# Editing a minibinder against pyridoxamine 5'-phosphate oxidase

The target, pyridoxamine 5'-phosphate oxidase from Actinomyces: MRAVPDSVAAYNSALPSVRDLVAPGTTVLFTTIDSEGPHTRPVLTQPDPAGRADHVGVLTTRTAHKIEQINGDARVTLAGPTPAPHTGWFSCTASAAVEDVPEAMGGPDVVRIDLTLTSGRVWTVYSSAPRDNEVHEIPIV

The starting design, a 68-residue minibinder: SYTPAERRNNVRIIRKMARYQASQVRKKYAGESPAEIHRHVKDRLKRFLLQFLEEILLEDVLRILGEF

A model of the two together, with the target as the first chain:
């Protein structure tokens, strides 16, 4: 089955935002950068304490390698599978900033990585029409 | 990689994070039965702790999870 312009546009208008894809409580692949290159591991996204829709957090230890990497280069990416009903993958870029957290959250040994979401794309996979698979830029919110 | 001492310290810190996660889940689902709340806590902690397999061993993850 091939994409029809109207049906493709309707399908694409149902695509999630970056915020939807990385909403708090989502496991995503998180990539940081240092002089050795990129480093990827899973993380579980956390709420933004100020409720900003274009922000999500990650909790980790102050001495984690990902913290050292972020301190050297704040450019990070998030990636993962798209949730149902879509079949596909997403990637997005974010700017990372390391923040202290209150003792109740485990500070000073625990830190929060504040992620400001900056761009995103989805790869759609049409199981019945593989030739219509596309990469789409999606909104942050 | 982490030394044995660093890994022990990582376990200590990650256990603290797990306690915080559990407290947040208990608040979020406070109106549900104890059994349902326990299931929510376990579900959250399973996903949360798996992000730290660079910092701690799987056996540490299972030990922490078993404390809840």
């Amino acid at each position: 089955m091939r994409a029809v312009p109207d049906s493709v546009a309707a399908y694409n208008s149902a695509l999630p935002s970056v915020r939807d894809l990385v909403a708090p409580g989502t496991t995503v692949l998180f990539t940081t950068i240092d002089s050795e290159g990129p480093h990827t591991r899973p993380v579980l996204t956390q709420p933004d304490p100020a409720g900003r829709a274009d922000h999500v957090g990650v909790l980790t230890t102050r001495t984690a390698h990902k913290i050292e990497q972020i301190n050297g280069d704040a450019r990070v990416t998030l990636a993962g599978p798209t949730p149902a009903p879509h079949t596909g993958w997403f990637s997005c870029t974010a700017s990372a900033a390391v923040e202290d957290v209150p003792e109740a959250m485990g500070g000073p040994d625990v830190v929060r990585i504040d992620l400001t979401l900056t761009s995103g794309r989805v790869w759609t996979v049409y199981s019945s029409a593989p030739r219509d698979n596309e990469v789409h830029e999606i909104p942050i919110v | 990689s982490y030394t044995p001492a660093e890994r022990r310290n990582n376990v200590r810190i990650i256990r603290k994070m797990a306690r915080y996660q559990a407290s947040q889940v208990r608040k979020k689902y406070a109106g549900e039965s104890p059994a349902e709340i326990h299931r929510h806590v376990k579900d959250r902690l399973k996903r949360f702790l798996l992000q730290f397999l660079e910092e701690i061993l799987l056996e540490d993850v299972l030990r922490i999870l078993g404390e809840f």

The site combined a strand surface, including target residues V43, L44, L59, T60 and T61, with the charged side chains of R41, K66 and D109. The binder laid two helices across it, and its N-terminal loop reached target H65.

All structures and binding changes here were computed, reflecting how a model judged each variant's interface, and none was measured. Each variant was compared with the template, the best design up to that point.

1. R12Y left predicted stability about the same. In the binder's first helix, arginine had formed a salt bridge with target D109, whereas tyrosine found no lasting partner. That charge pair appeared dispensable, and the starting design remained the template.

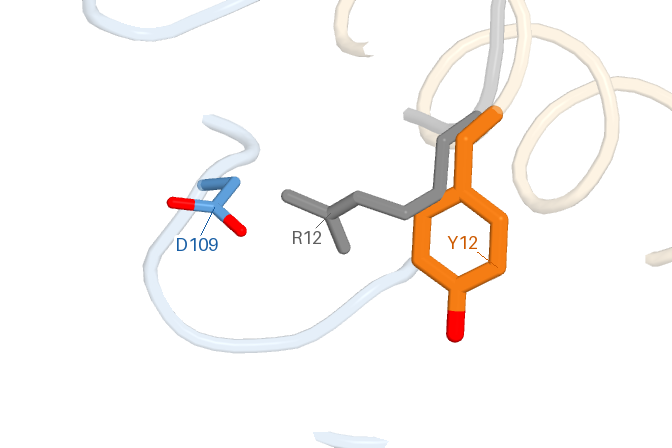
R12Y is shown with the old side chain in gray, the new one in orange and target D109 in blue. Throughout, dashed lines are the polar contacts of just the one model drawn; some don't hold up in repeat predictions, and the text doesn't count them.

2. E55R, in the second helix, brought no clear predicted gain or loss. A salt bridge to target K66 gave way to a hydrogen bond with T61 and contact with A64. Binder Y20 and L50 gained contacts, while Y2 left target H65 and binder E54 lost its bridge to target R41. These changes may have offset one another.

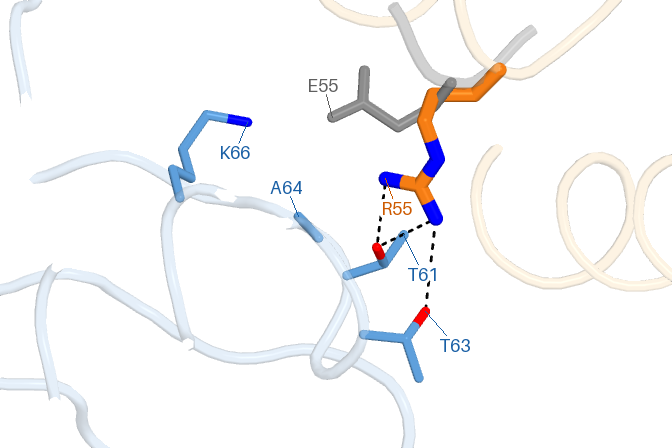
E55R is shown with target T61, T63, A64 and K66.

3. N10Q was predicted to stabilize the complex. Asparagine in the first helix had only grazed target T61 and T63. Glutamine, one methylene longer, hydrogen-bonded to both and rested against T61, suggesting that reach mattered. Binder E54 also gained a salt bridge to target K66, and binder E55 met target A64. This variant became the template.

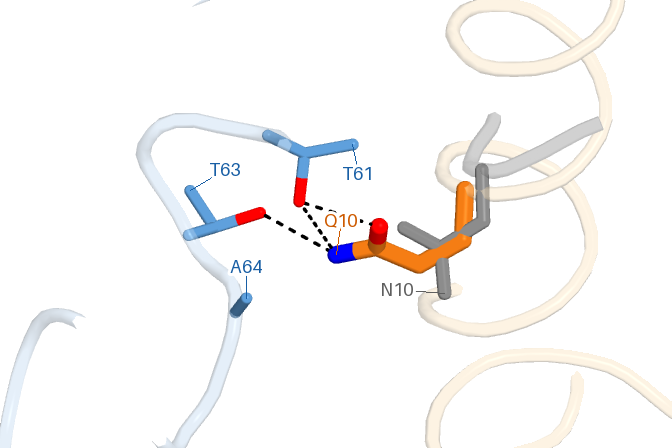
N10Q is shown with target T61, T63 and A64.

4. Y20S made little difference to the prediction. Serine gave up the ring's contact with target M105, and binder K16 lost touch with target G106. This part of the first helix apparently did not need an aromatic side chain.

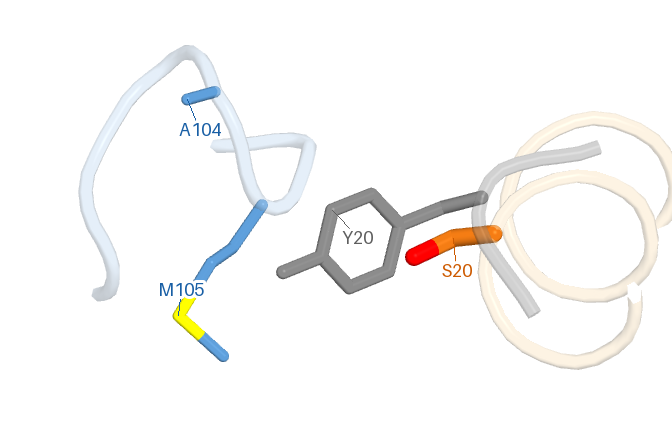
Y20S appears beside target A104 and M105.

5. With R12M, predicted stability held steady. Uncharged methionine could not keep the salt bridge to target D109 and made no consistent contact in its place, supporting the lesson of R12Y.

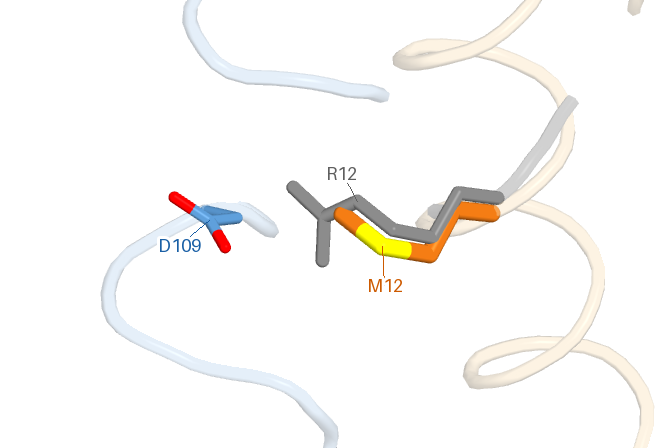
R12M appears beside target D109.

6. M17W produced a large predicted loss. From the first helix, methionine had nestled against target L59, T60 and V110. Tryptophan kept V110 but lay against M105 and G106, hydrogen-bonding to the M105 backbone. The binder shifted, and its R12, K16 and Y20 lost earlier contacts. A broad, rigid ring probably could not fit where the flexible chain had.

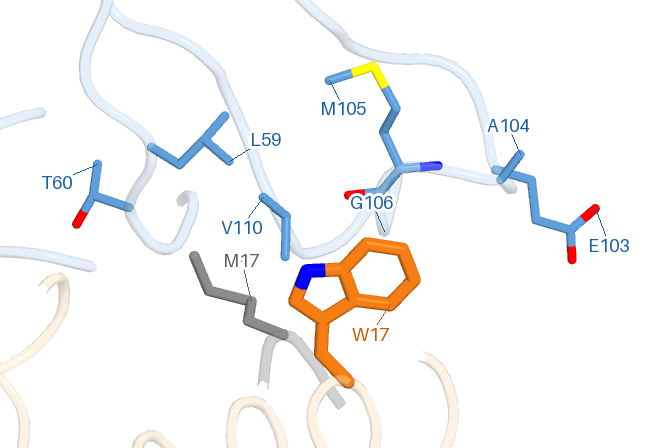
M17W is shown among target residues including L59, T60, M105, G106 and V110.

7. Q10E was predicted to be about neutral. Glutamate has glutamine's length, and it preserved the hydrogen bonds to target T61 and T63 along with the packing against T61. Threonine hydroxyls can donate to either an amide or a carboxylate, which may explain the tolerance. The template kept Q10.

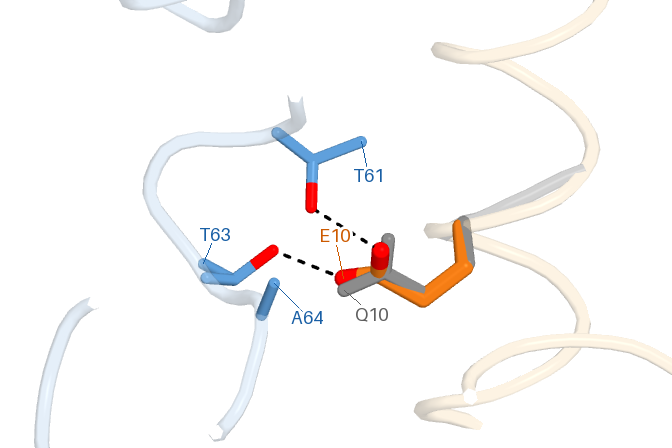
Q10E is shown with target T61, T63 and A64.

8. E55T scarcely changed predicted stability. The shorter threonine lost both the contact with target A64 and the salt bridge to K66. Either these contributed little, or new contacts compensated, such as binder Y20 with target L59 and binder R44 with target L44.

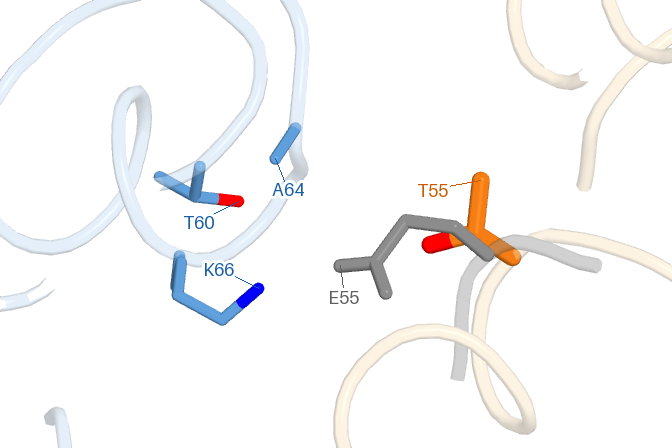
E55T appears with target T60, A64 and K66.

9. F52L was predicted to destabilize the complex severely. Both side chains reached from the second helix to target T60, so the contacts alone did not explain the result. Phenylalanine's larger, flat ring may have filled the space more completely than leucine could.

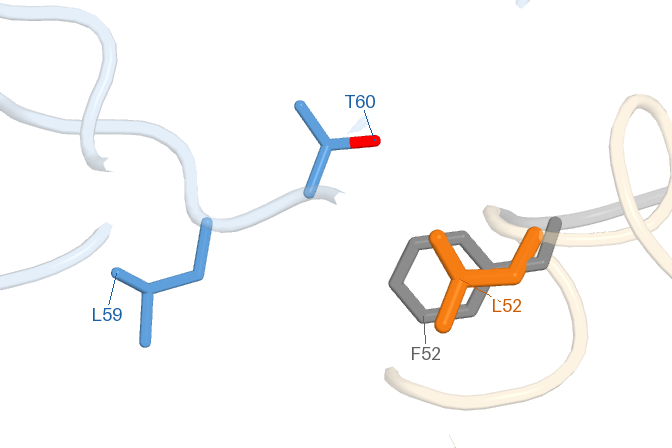
F52L appears beside target L59 and T60.

10. For E54D, the prediction was essentially unchanged. Glutamate in the second helix had lain along target R41 and formed salt bridges with R41 and K66. The shorter aspartate kept only the R41 bridge, suggesting that a negative charge near that arginine was enough.

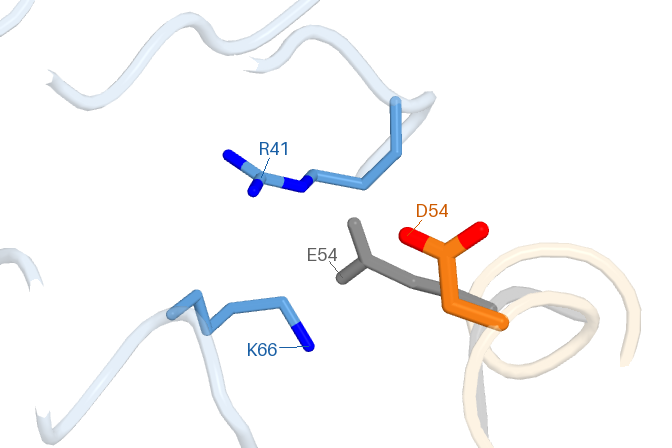
E54D is shown with target R41 and K66.

11. E55R, now made on the template carrying Q10, gave a large predicted loss. Arginine hydrogen-bonded to target T60 and T61 but replaced the salt bridge to K66 with a positive charge close to that lysine. Binder Q10 also lost its packing against target T61. Repulsion and disturbance of Q10 could explain why an edit tolerated in the starting design was costly here.

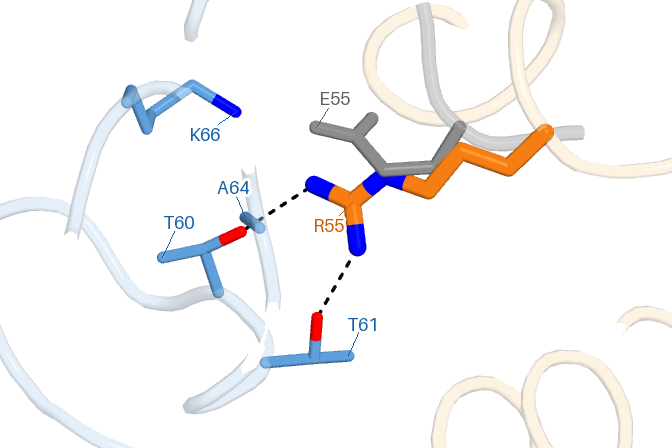
E55R is shown with target T60, T61, A64 and K66.

12. E54K was predicted to destabilize the complex strongly. Lysine lost the salt bridges to target R41 and K66 and found no replacement. Binder E55 also lost its bridge, and binder Y2 left target H65. Since aspartate had been tolerated, the likely cause was a positive charge facing a positive patch.

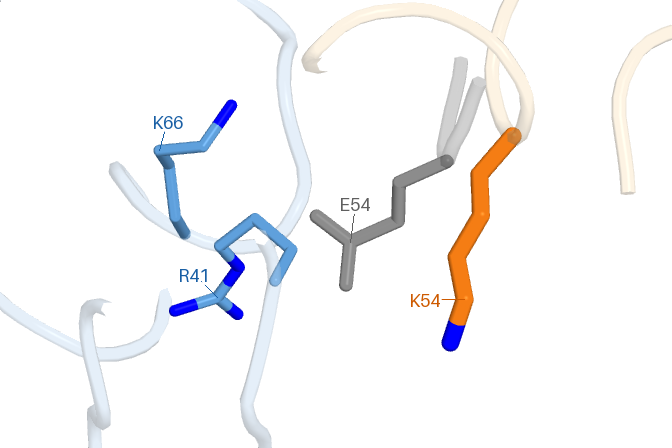
E54K appears beside target R41 and K66.

13. Y20K led to a large predicted loss. Lysine still touched target M105 and added a hydrogen bond to the A104 backbone. Binder K16 lost target G106, but that had also happened with the tolerated serine, so the contacts offered no clear explanation. Another positive charge near K16 may have been unfavorable.

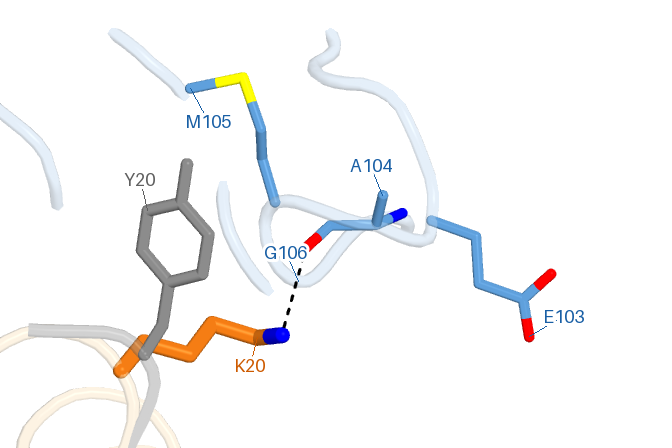
Y20K is shown with target E103, A104, M105 and G106.

14. Q10R came out about level with the template in predicted stability. Arginine gave up target T61 and settled against T63, hydrogen-bonding to its side chain and backbone. Position 10 thus seemed to accept long polar residues regardless of charge, and Q10 stayed.

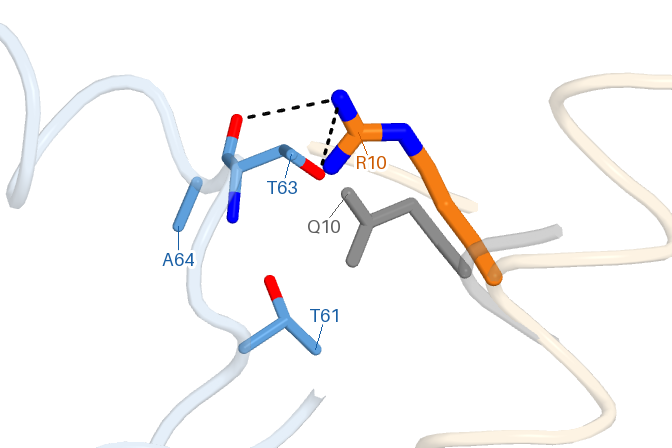
Q10R appears with target T61, T63 and A64.

15. Q51W caused a steep predicted loss. Glutamine in the second helix had rested against target V43. Tryptophan kept that contact, spread onto T27, P42 and L44, and hydrogen-bonded to T27. Nothing in these added contacts explained the loss, though the bulky ring may have kept the helix from seating well.

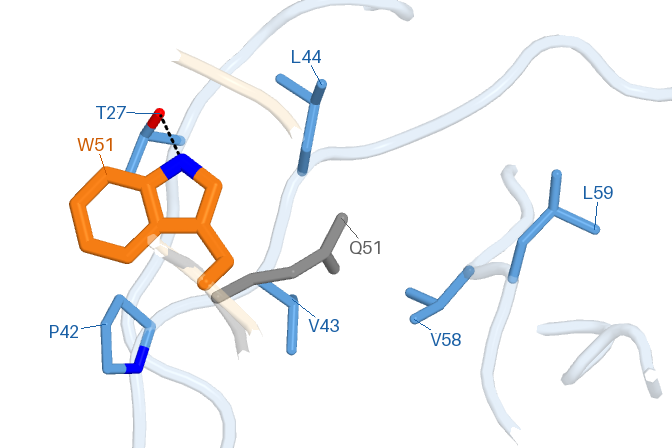
Q51W is shown among target residues including T27, P42, V43 and L44.

16. E55W was predicted to destabilize the complex. Tryptophan stayed against target A64 but lost the K66 salt bridge, and binder Y2 lost its hydrogen bond to target H65. Threonine had shed the same interactions without a predicted penalty, making bulk the more plausible cause.

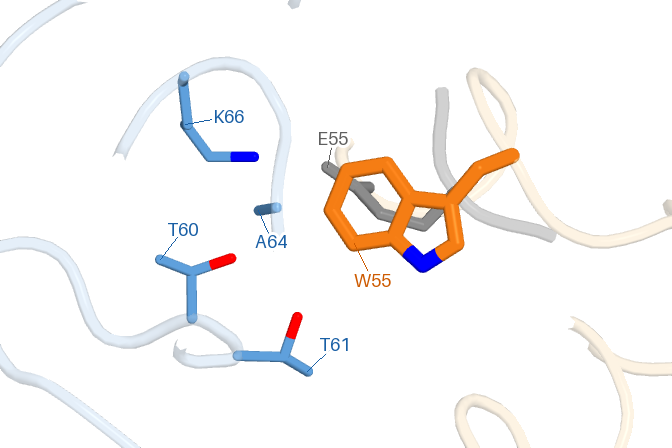
E55W is shown with target T60, T61, A64 and K66.

17. R44Y yielded a predicted gain. In the template, this second-helix arginine had no persistent contact with the target. Tyrosine leaned against target L44 and hydrogen-bonded to Q46. A nonpolar ring tipped with a hydroxyl probably suited the neighboring leucine and amide. This variant, carrying Q10 and Y44, became the template.

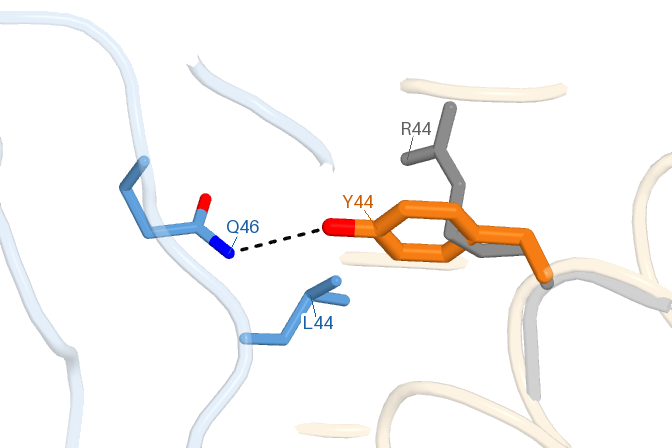
Binder edit R44Y appears beside target L44 and Q46.

18. S1A had no appreciable predicted effect. The binder's first residue had hydrogen-bonded through its backbone to target H65, while alanine only brushed that histidine. A bond at a chain end, where movement is common, may have been worth little, and the template kept serine.

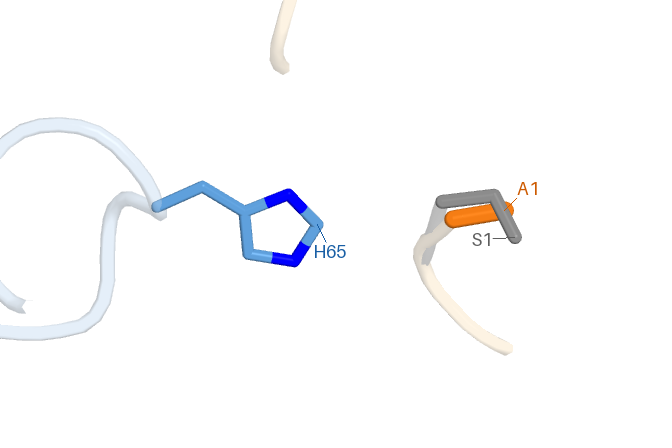
S1A appears beside target H65.

19. E55Y resulted in a large predicted loss. Tyrosine retained contact with target A64 and replaced the K66 salt bridge with a hydrogen bond. Binder K16 and Q21 gained polar contacts, but Y2 parted from target H65 and binder I14 from target T61. As with tryptophan, a large ring may have crowded this spot.

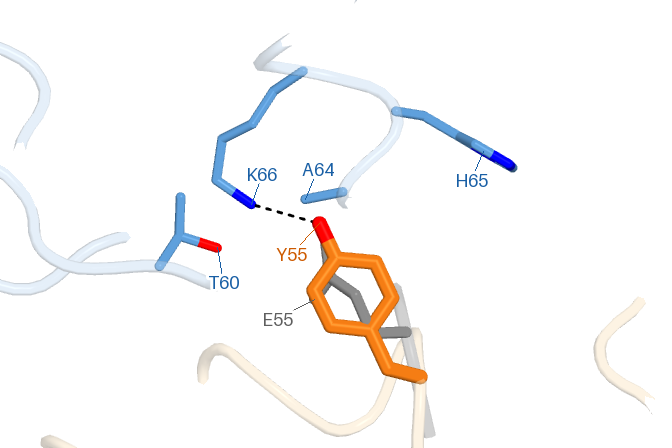
E55Y is shown with target T60, A64, H65 and K66.

The best design was variant 17, in which N10Q and R44Y together gave a large predicted gain over the start, with a confidently modelled interface.

Its sequence: SYTPAERRNQVRIIRKMARYQASQVRKKYAGESPAEIHRHVKDYLKRFLLQFLEEILLEDVLRILGEF

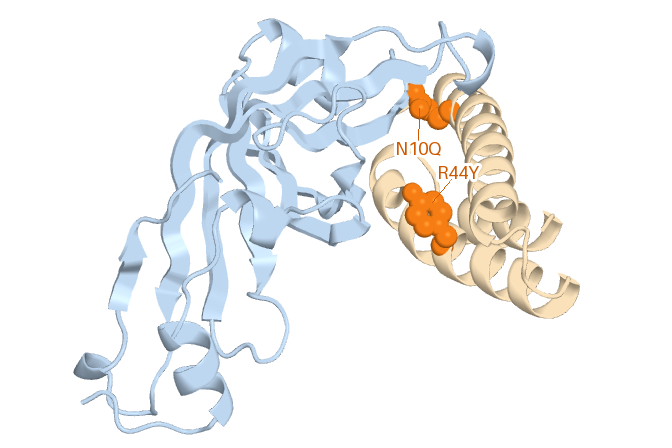
The final complex is shown with the target in pale blue, the binder in pale orange and the side chains from N10Q and R44Y as orange spheres.

For this target, the predictions favored closely fitted hydrophobic side chains on the strand surface: flexible M17 against target L59, T60 and V110, and aromatic F52 against target T60. Around them, they favored a long polar residue at binder position 10 to reach target T61 and T63, tyrosine at 44 for target L44 and Q46, glutamine over tryptophan at 51, and an acidic residue at 54 facing target R41. Binder positions 1 and 12 tolerated the edits tried, and 20 and 55 accepted small polar residues.

The predictions argued against tryptophan at binder positions 17 and 51, leucine at 52, lysine at 20 or 54, and large rings at 55, where arginine was also costly once Q10 was present. Overall, they favored side chains of suitable reach, shape and charge over those that merely touched more of the target.